The target is small ribosomal subunit protein bS6 from the Parcubacteria group.

Target sequence: MQVYELGYLILPSIPEDGLSGVVEKIKGIIGKGGGQELDSESPVRQDLAYTMGKTIGASRYVVNDAYIGWVKFEAEPDATAAIKEGVEKVDEVLRLLIIKAPRKTSFTFAQARQKVEAKNETVTEGAPEEAAAVIE

Starting minibinder sequence: MSESELNALYMITWFGKDKKLMEKFREYLAKEYPNPPPPNPDGPDFDEEEFSKAARKFLREYFSSQ

Structure prediction before any mutation:
Amino acid sequence: MQVYELGYLILPSIPEDGLSGVVEKIKGIIGKGGGQELDSESPVRQDLAYTMGKTIGASRYVVNDAYIGWVKFEAEPDATAAIKEGVEKVDEVLRLLIIKAPRKTSFTFAQARQKVEAKNETVTEGAPEEAAAVIE
Amino acid sequence: MSESELNALYMITWFGKDKKLMEKFREYLAKEYPNPPPPNPDGPDFDEEEFSKAARKFLREYFSSQ
């Protein structure tokens, strides 16, 4: 058994009260793949540095923001390919990544966002007023 | 920097979430690598292994130095 994190982006068209349903789909796929959830962080809406697209059936979706979150789980290394394939088939999931992770969560996305924001405030060069206005 | 912190920052970098962070990462790649890996996971010729090495090195230096 090895510890992994599945990071994901959810389409911004999904209403906030529908996000838990998408997260439960992801967790269900992890469970069916033989993964056991250890921890997770609820998705939060964030701007993307690049536009991203996804084709669902005959429709093309192009977005510049998404909901970002993660699920930490324990599974056999052989199970990660099936979990990744299963989650990739969820229409609401724009992107995902599975990485090896420490068992103990000592730092969250929320904390990482705050650290990036604090660093951005100390860096004066290349900080356009547009970025500051977006924070408002 | 703990491994948990580095992973969280790496996922933010992977998804291209913060415009200023990605700008600094591109600057870092241009300075440190003669042939830098593509910084966009959705871009052409993306190499996950090379991206991971470069991004993690950048994040350790960028956030650990004061």
């Amino acid at each position: 058994m090895q510890v992994y994190e599945l990071g994901y982006l959810i389409l911004p068209s999904i209403p906030e009260d529908g996000l838990s349903g998408v997260v439960e789909k992801i967790k269900g796929i992890i469970g069916k793949g033989g993964g056991q959830e250890l921890d997770s962080e609820s998705p939060v809406r964030q701007d993307l540095a690049y536009t991203m697209g996804k084709t669902i059936g005959a429709s093309r979706y192009v977005v510049n923001d998404a909901y970002i979150g993660w699920v930490k789980f324990e599974a056999e290394p052989d199970a990660t390919a099936a979990i990744k394939e299963g989650v990739e088939k969820v229409d609401e999931v724009l992107r995902l990544l599975i990485i090896k992770a420490p068992r103990k969560t000592s730092f969250t996305f929320a904390q990482a966002r705050q650290k990036v924001e604090a660093k951005n405030e100390t860096v004066t060069e290349g900080a356009p007023e547009e970025a500051a206005a977006v924070i408002e | 920097m703990s491994e948990s912190e580095l992973n969280a920052l790496y996922m933010i970098t992977w998804f291209g979430k913060d415009k200023k962070l990605m700008e600094k990462f591109r600057e870092y790649l241009a300075k440190e690598y003669p042939n830098p890996p593509p910084p966009n996971p959705d871009g052409p010729d993306f190499d996950e292994e090379e991206f991971s090495k470069a991004a993690r090195k950048f994040l350790r230096e960028y956030f650990s130095s004061q």

All structures and outcomes here are computed predictions, with no laboratory measurement behind them.

## Mutant 1

M11W+W14F+L21I is predicted to bind about as well as the starting design, which remains the parent sequence. In the binder's first helix, Trp11 keeps methionine's packing against target Glu5, Gly7, Ile99 and Phe109, reaches Leu6 and Leu97, and hydrogen-bonds to that glutamate. Phe14 loses tryptophan's contact with target Leu97, while Ile21 still meets target Val116. Gains and losses may cancel.

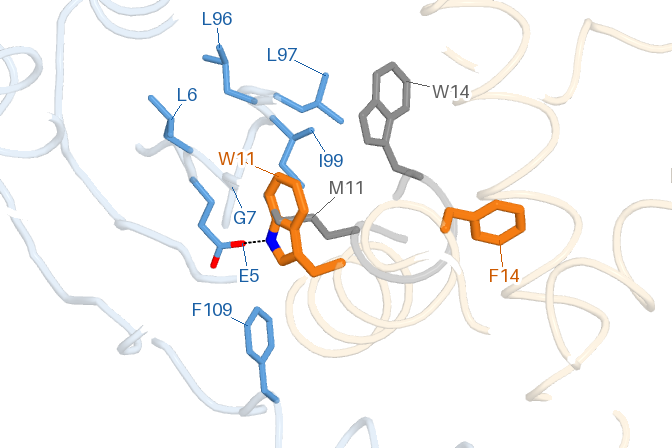
M11W and W14F near target Glu5, Leu97 and Ile99, with old side chains gray, new ones orange and target residues blue. Only one of the repeated predictions is pictured each time, with dashes for its possible hydrogen bonds; only those that persist from model to model count as bonds in the text.

## Mutant 2

S4A+Y10M+Y62N comes out behind in the prediction. In the parent, Ser4 hydrogen-bonds to the target backbone at Ser106 and Phe107, Tyr10 covers target Leu97 and Ile99, and Tyr62 lies against target Lys119. The mutant cannot be placed reliably, but losing serine's hydroxyl and both aromatic rings plausibly weakens these contacts.

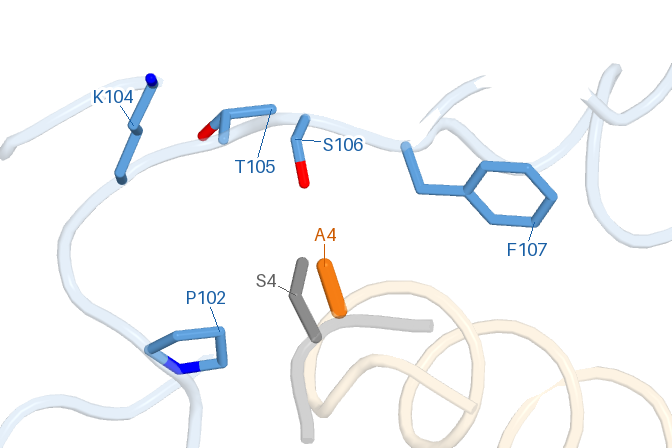
S4A beside target Thr105, Ser106 and Phe107.

## Mutant 3

E5W+F15H+M22I is predicted to bind far worse, and its pose is uncertain. Binder Glu5 had formed a salt bridge with target Lys115, which tryptophan cannot reproduce. Phe15 had rested on the target's strands, including Leu9, Ile68 and Leu97, a largely nonpolar surface that probably suits histidine less well. Isoleucine may also disturb Met22's packing against target Ala49 and Tyr50.

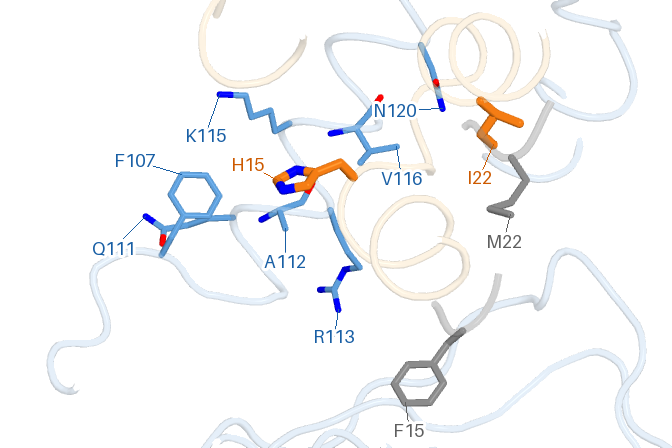
F15H and M22I, overlaid on the parent's pose, with target Ala112, Lys115 and Val116.

## Mutant 4

With E5D+F15Y+D42L, the design falls far behind in the prediction. No dependable pose emerges, but the shorter Asp5 may struggle to reach target Lys115, and Leu42 cannot keep aspartate's salt bridge to target Arg95. Tyr15 would also bring a hydroxyl into phenylalanine's hydrophobic site.

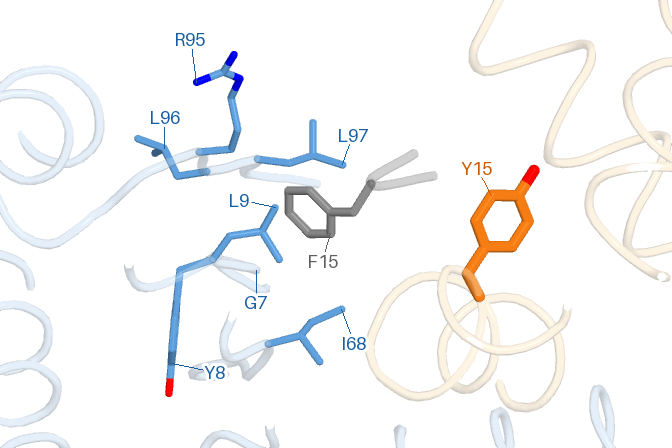
F15Y, overlaid on the parent's pose, among target Leu9, Ile68, Arg95 and Leu97.

## Mutant 5

Predicted binding is much worse for E5W+A8M+Y62E. The swaps remove the charge that paired with target Lys115 and the ring that lay against target Lys119. Methionine also replaces Ala8, which only grazed target Phe107, Thr108, Phe109 and Ala112. Without a reliable pose, its fit there is unknown.

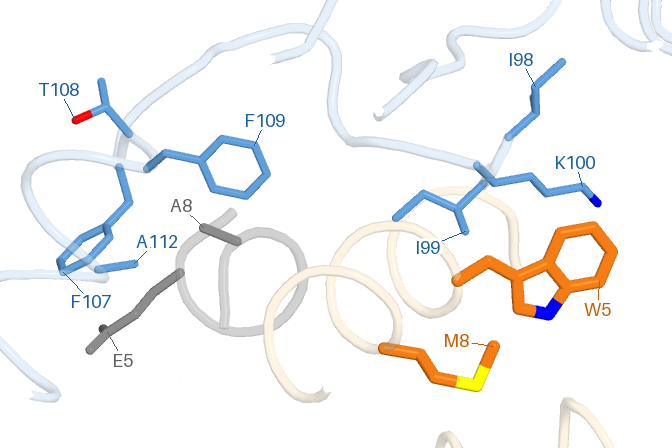
E5W and A8M, superposed on the parent's pose, with target Ile99, Phe107 and Phe109.

## Mutant 6

E23K+R26D+F63D comes out far behind the parent sequence in the prediction, with no settled placement. Binder Glu23 had no lasting target contact, whereas Arg26 hydrogen-bonded to target Tyr50 and Phe63 leaned on the target helix at Lys115, Val116 and Lys119. A short, charged aspartate is probably a poor substitute in either role.

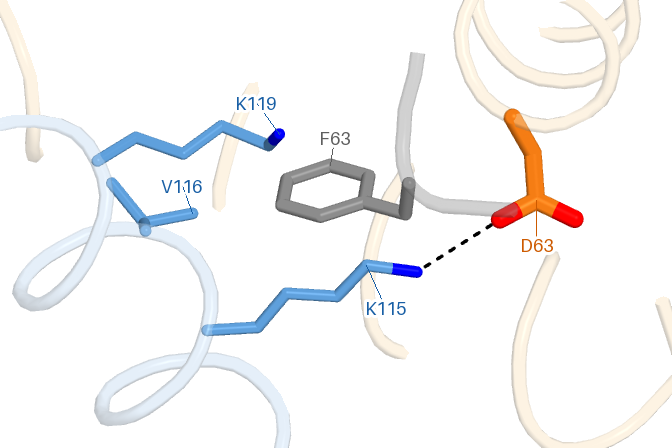
F63D beside target Lys115, Val116 and Lys119.

## Mutant 7

A8S+I12Y+W14F is predicted to bind worse, and its contacts are unresolved. Tyrosine may be too bulky where Ile12 met target Ala112, and Ser8 adds polarity near target Phe107 and Phe109. W14F was tolerated in mutant 1, which tentatively points to the other swaps.

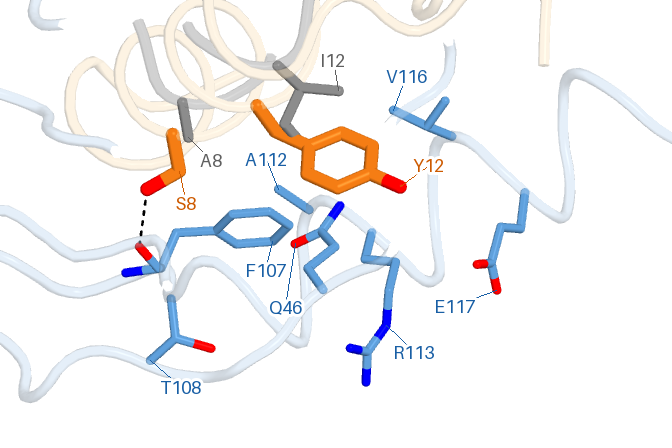
I12Y and A8S near target Phe107, Ala112 and Val116.

## Mutant 8

W14Y+K24D+G43D leaves predicted binding essentially unchanged and is not carried forward. Tyr14 rests against target Leu97 as tryptophan did, suggesting that a smaller ring can serve here. Asp24 gives up only lysine's glancing contact with target Val123, and binder position 43 has no steady contact before or after.

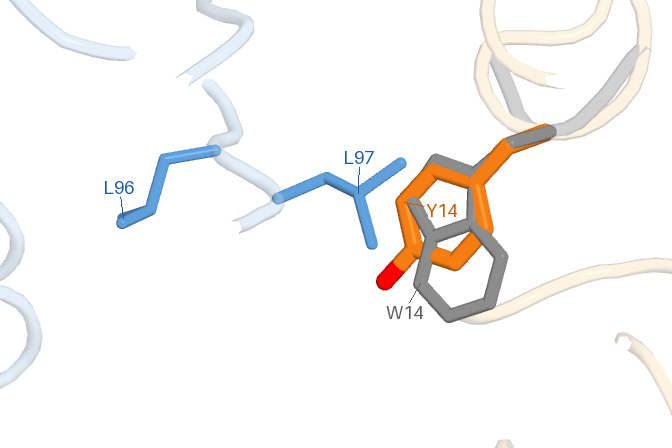
W14Y beside target Leu96 and Leu97.

## Mutant 9

The prediction puts E5F+A8W+Y62T behind the parent sequence. Phe5 cannot form the salt bridge to target Lys115, Thr62 offers target Lys119 less surface than tyrosine, and Trp8 needs much more room than alanine. Any of these could matter, and the pose is too uncertain to separate them.

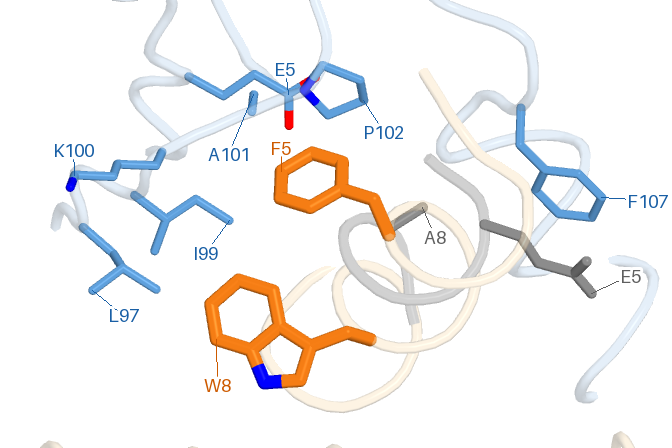
E5F and A8W, laid onto the parent's pose, with target Glu5, Ile99 and Phe107.

## Mutant 10

E3W+S4Q+M11E comes out about level in the prediction, so the parent sequence stays. The binder adopts a different pose. Where Glu3 touched only target Pro102, Trp3 also meets Thr105 and hydrogen-bonds to Ser106 and the Lys104 backbone. This may offset the loss of Ser4's hydrogen bonds and Met11's nonpolar packing, since neither Gln4 nor Glu11 holds a stable contact.

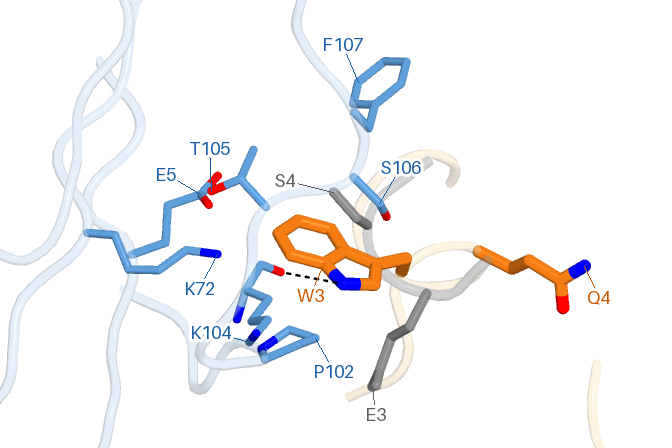
E3W and S4Q near target Pro102, Lys104, Thr105 and Ser106.

## Mutant 11

D18Y+R56F+Y62W is predicted to bind worse. In the parent, Asp18 touches target Val116 and hydrogen-bonds to Asn120, Tyr62 meets target Lys119, and Arg56 merely brushes target Ile99. Larger rings may fit poorly along the target helix, although no trustworthy pose confirms this.

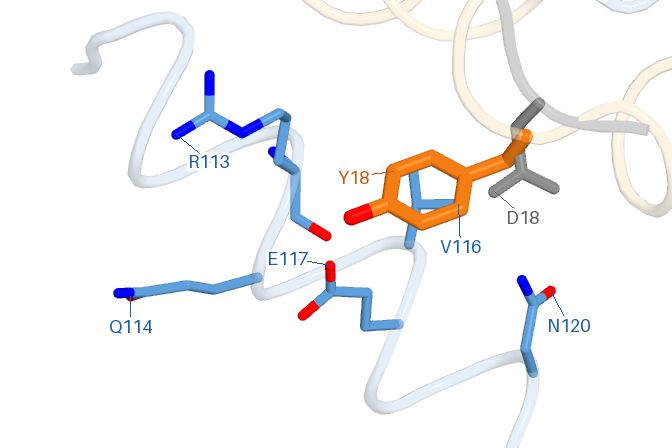
D18Y, overlaid on the parent's pose, near target Arg113, Val116 and Asn120.

## Mutant 12

E5I+A8I+W14F falls far behind in the prediction and has no clear placement. The charge facing target Lys115 is again removed, branched Ile8 may crowd alanine's site, and Phe14 may lose target Leu97, as in mutant 1. Every mutant replacing binder Glu5 has fared worse, though none changes it alone.

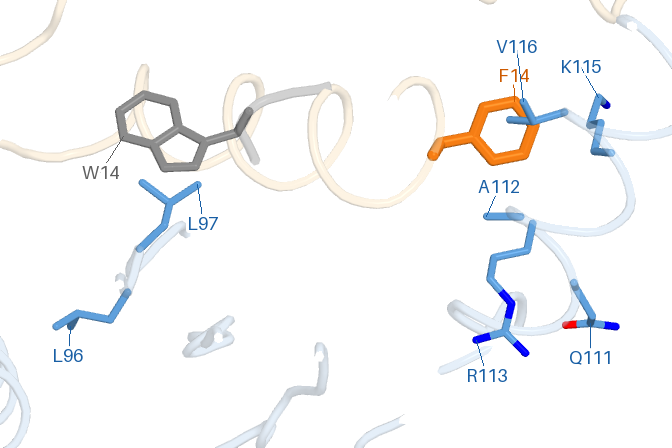
W14F, superposed on the parent's pose, with target Leu96, Leu97 and Ala112.

## Mutant 13

For N7S+K17H+M22V, predicted binding is worse and the pose is doubtful. Binder Asn7 had touched target Ile99 and hydrogen-bonded to the Lys100 backbone, Lys17 had met target Gln46 and Ile68, and Met22 had reached target Ala49 and Tyr50. The shorter replacements may fail to span these gaps.

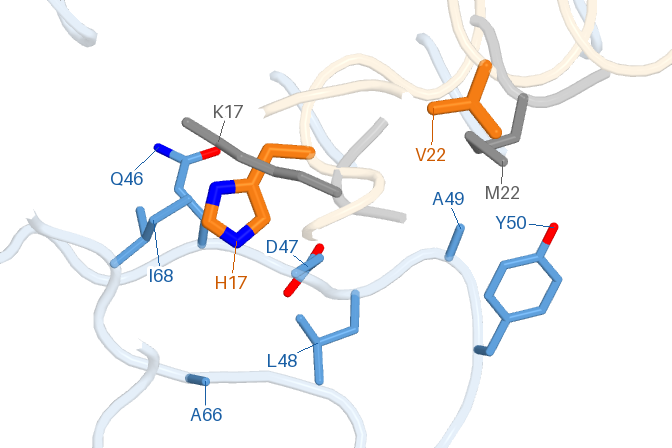
K17H and M22V, laid onto the parent's pose, near target Gln46, Ala49, Tyr50 and Ile68.

## Mutant 14

E5W+F15W+K20S is predicted to bind far worse, with no reliable pose. Tryptophan may be too large for Phe15's site on the target strands, and Ser20 too short to replace lysine against target Asn120. As with the other Phe15 swaps, simultaneous loss of binder Glu5 prevents a clean attribution.

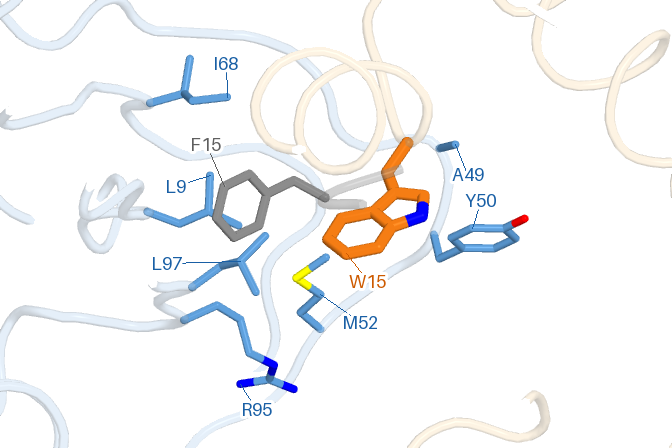
F15W, overlaid on the parent's pose, among target Leu9, Tyr50, Ile68 and Leu97.

## Mutant 15

A8F+G16Q+K17S comes out far ahead in the prediction and becomes the parent sequence. Where alanine hardly reached the target, Phe8 packs against its Glu5, Trp70, Phe107, Thr108 and Phe109. In the binder's loop, Gln16 keeps glycine's backbone hydrogen bond with target Ala49 and adds packing against Tyr50 and Met52. Ser17 only skims target Gln46 and Ile68, but removes lysine's positive charge from beside target Arg113.

Filling an aromatic pocket, extending the loop's contacts and relieving repulsion could all contribute. Met, Ser, Trp and Ile at position 8 appeared in losing mutants, so either phenylalanine's shape is particularly suitable or their companion swaps masked any benefit.

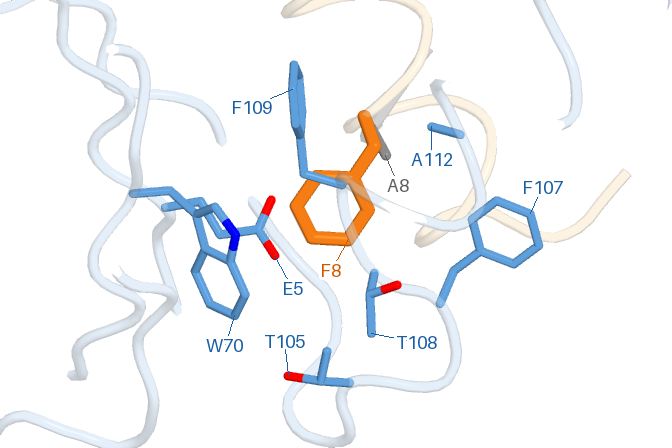
A8F among target Glu5, Trp70, Phe107 and Phe109.

## Mutant 16

W14Y+R26V+S65A is predicted to bind better than the new parent sequence and is kept. Tyr14 preserves the packing against target Leu97, while Val26 loses arginine's hydrogen bond to target Tyr50 and Ala65 loses serine's to target Lys119. These contacts do not explain the gain, and W14Y also appeared in the neutral mutant 8.

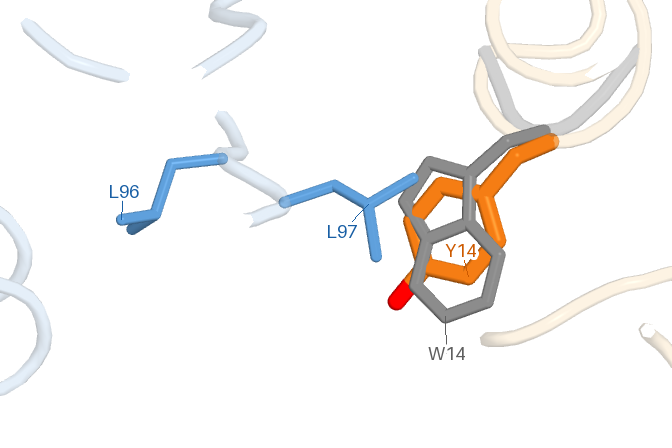
W14Y next to target Leu96 and Leu97.

## What the target asks of a binder

The best design is mutant 16, which combines A8F+G16Q+K17S with W14Y+R26V+S65A and is predicted to bind far better than the start, with a confidently modelled interface.

Final sequence: MSESELNFLYMITYFQSDKKLMEKFVEYLAKEYPNPPPPNPDGPDFDEEEFSKAARKFLREYFSAQ

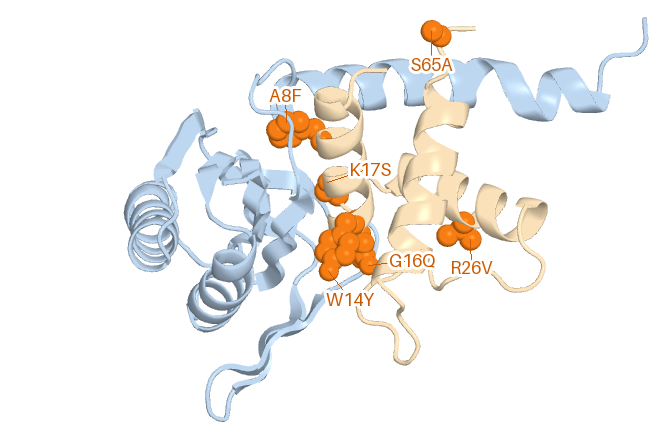
The final complex, with the target pale blue, the binder pale orange and side chains that differ from the start as orange spheres.

The predictions favor a first helix with a hydrophobic, aromatic face: Phe8 against target Trp70, Phe107 and Phe109, Phe15 on the strands around target Leu9 and Ile68, and Tyr10, Met11 and Tyr14 over target Leu97 and Ile99. Positions 11 and 14 appear comparatively tolerant. Polar anchors flank this face, with binder Glu5 pairing with target Lys115, and Ser4 and Asn7 bonding to the target backbone.

In the following loop, the favored design has uncharged polar residues: Gln16 against target Tyr50 and Met52, and Ser17, which hydrogen-bonds to target Arg113 in the final model. Binder Asp18, Tyr62 and Phe63 hold the target helix between Lys115 and Asn120, and Asp42 pairs with target Arg95.

The predictions argue against replacing binder Glu5, Phe15 or Tyr62, putting a charge in place of Phe63, or leaving a positive side chain beside target Arg113. Because every mutant combines swaps, each of these preferences remains an inference.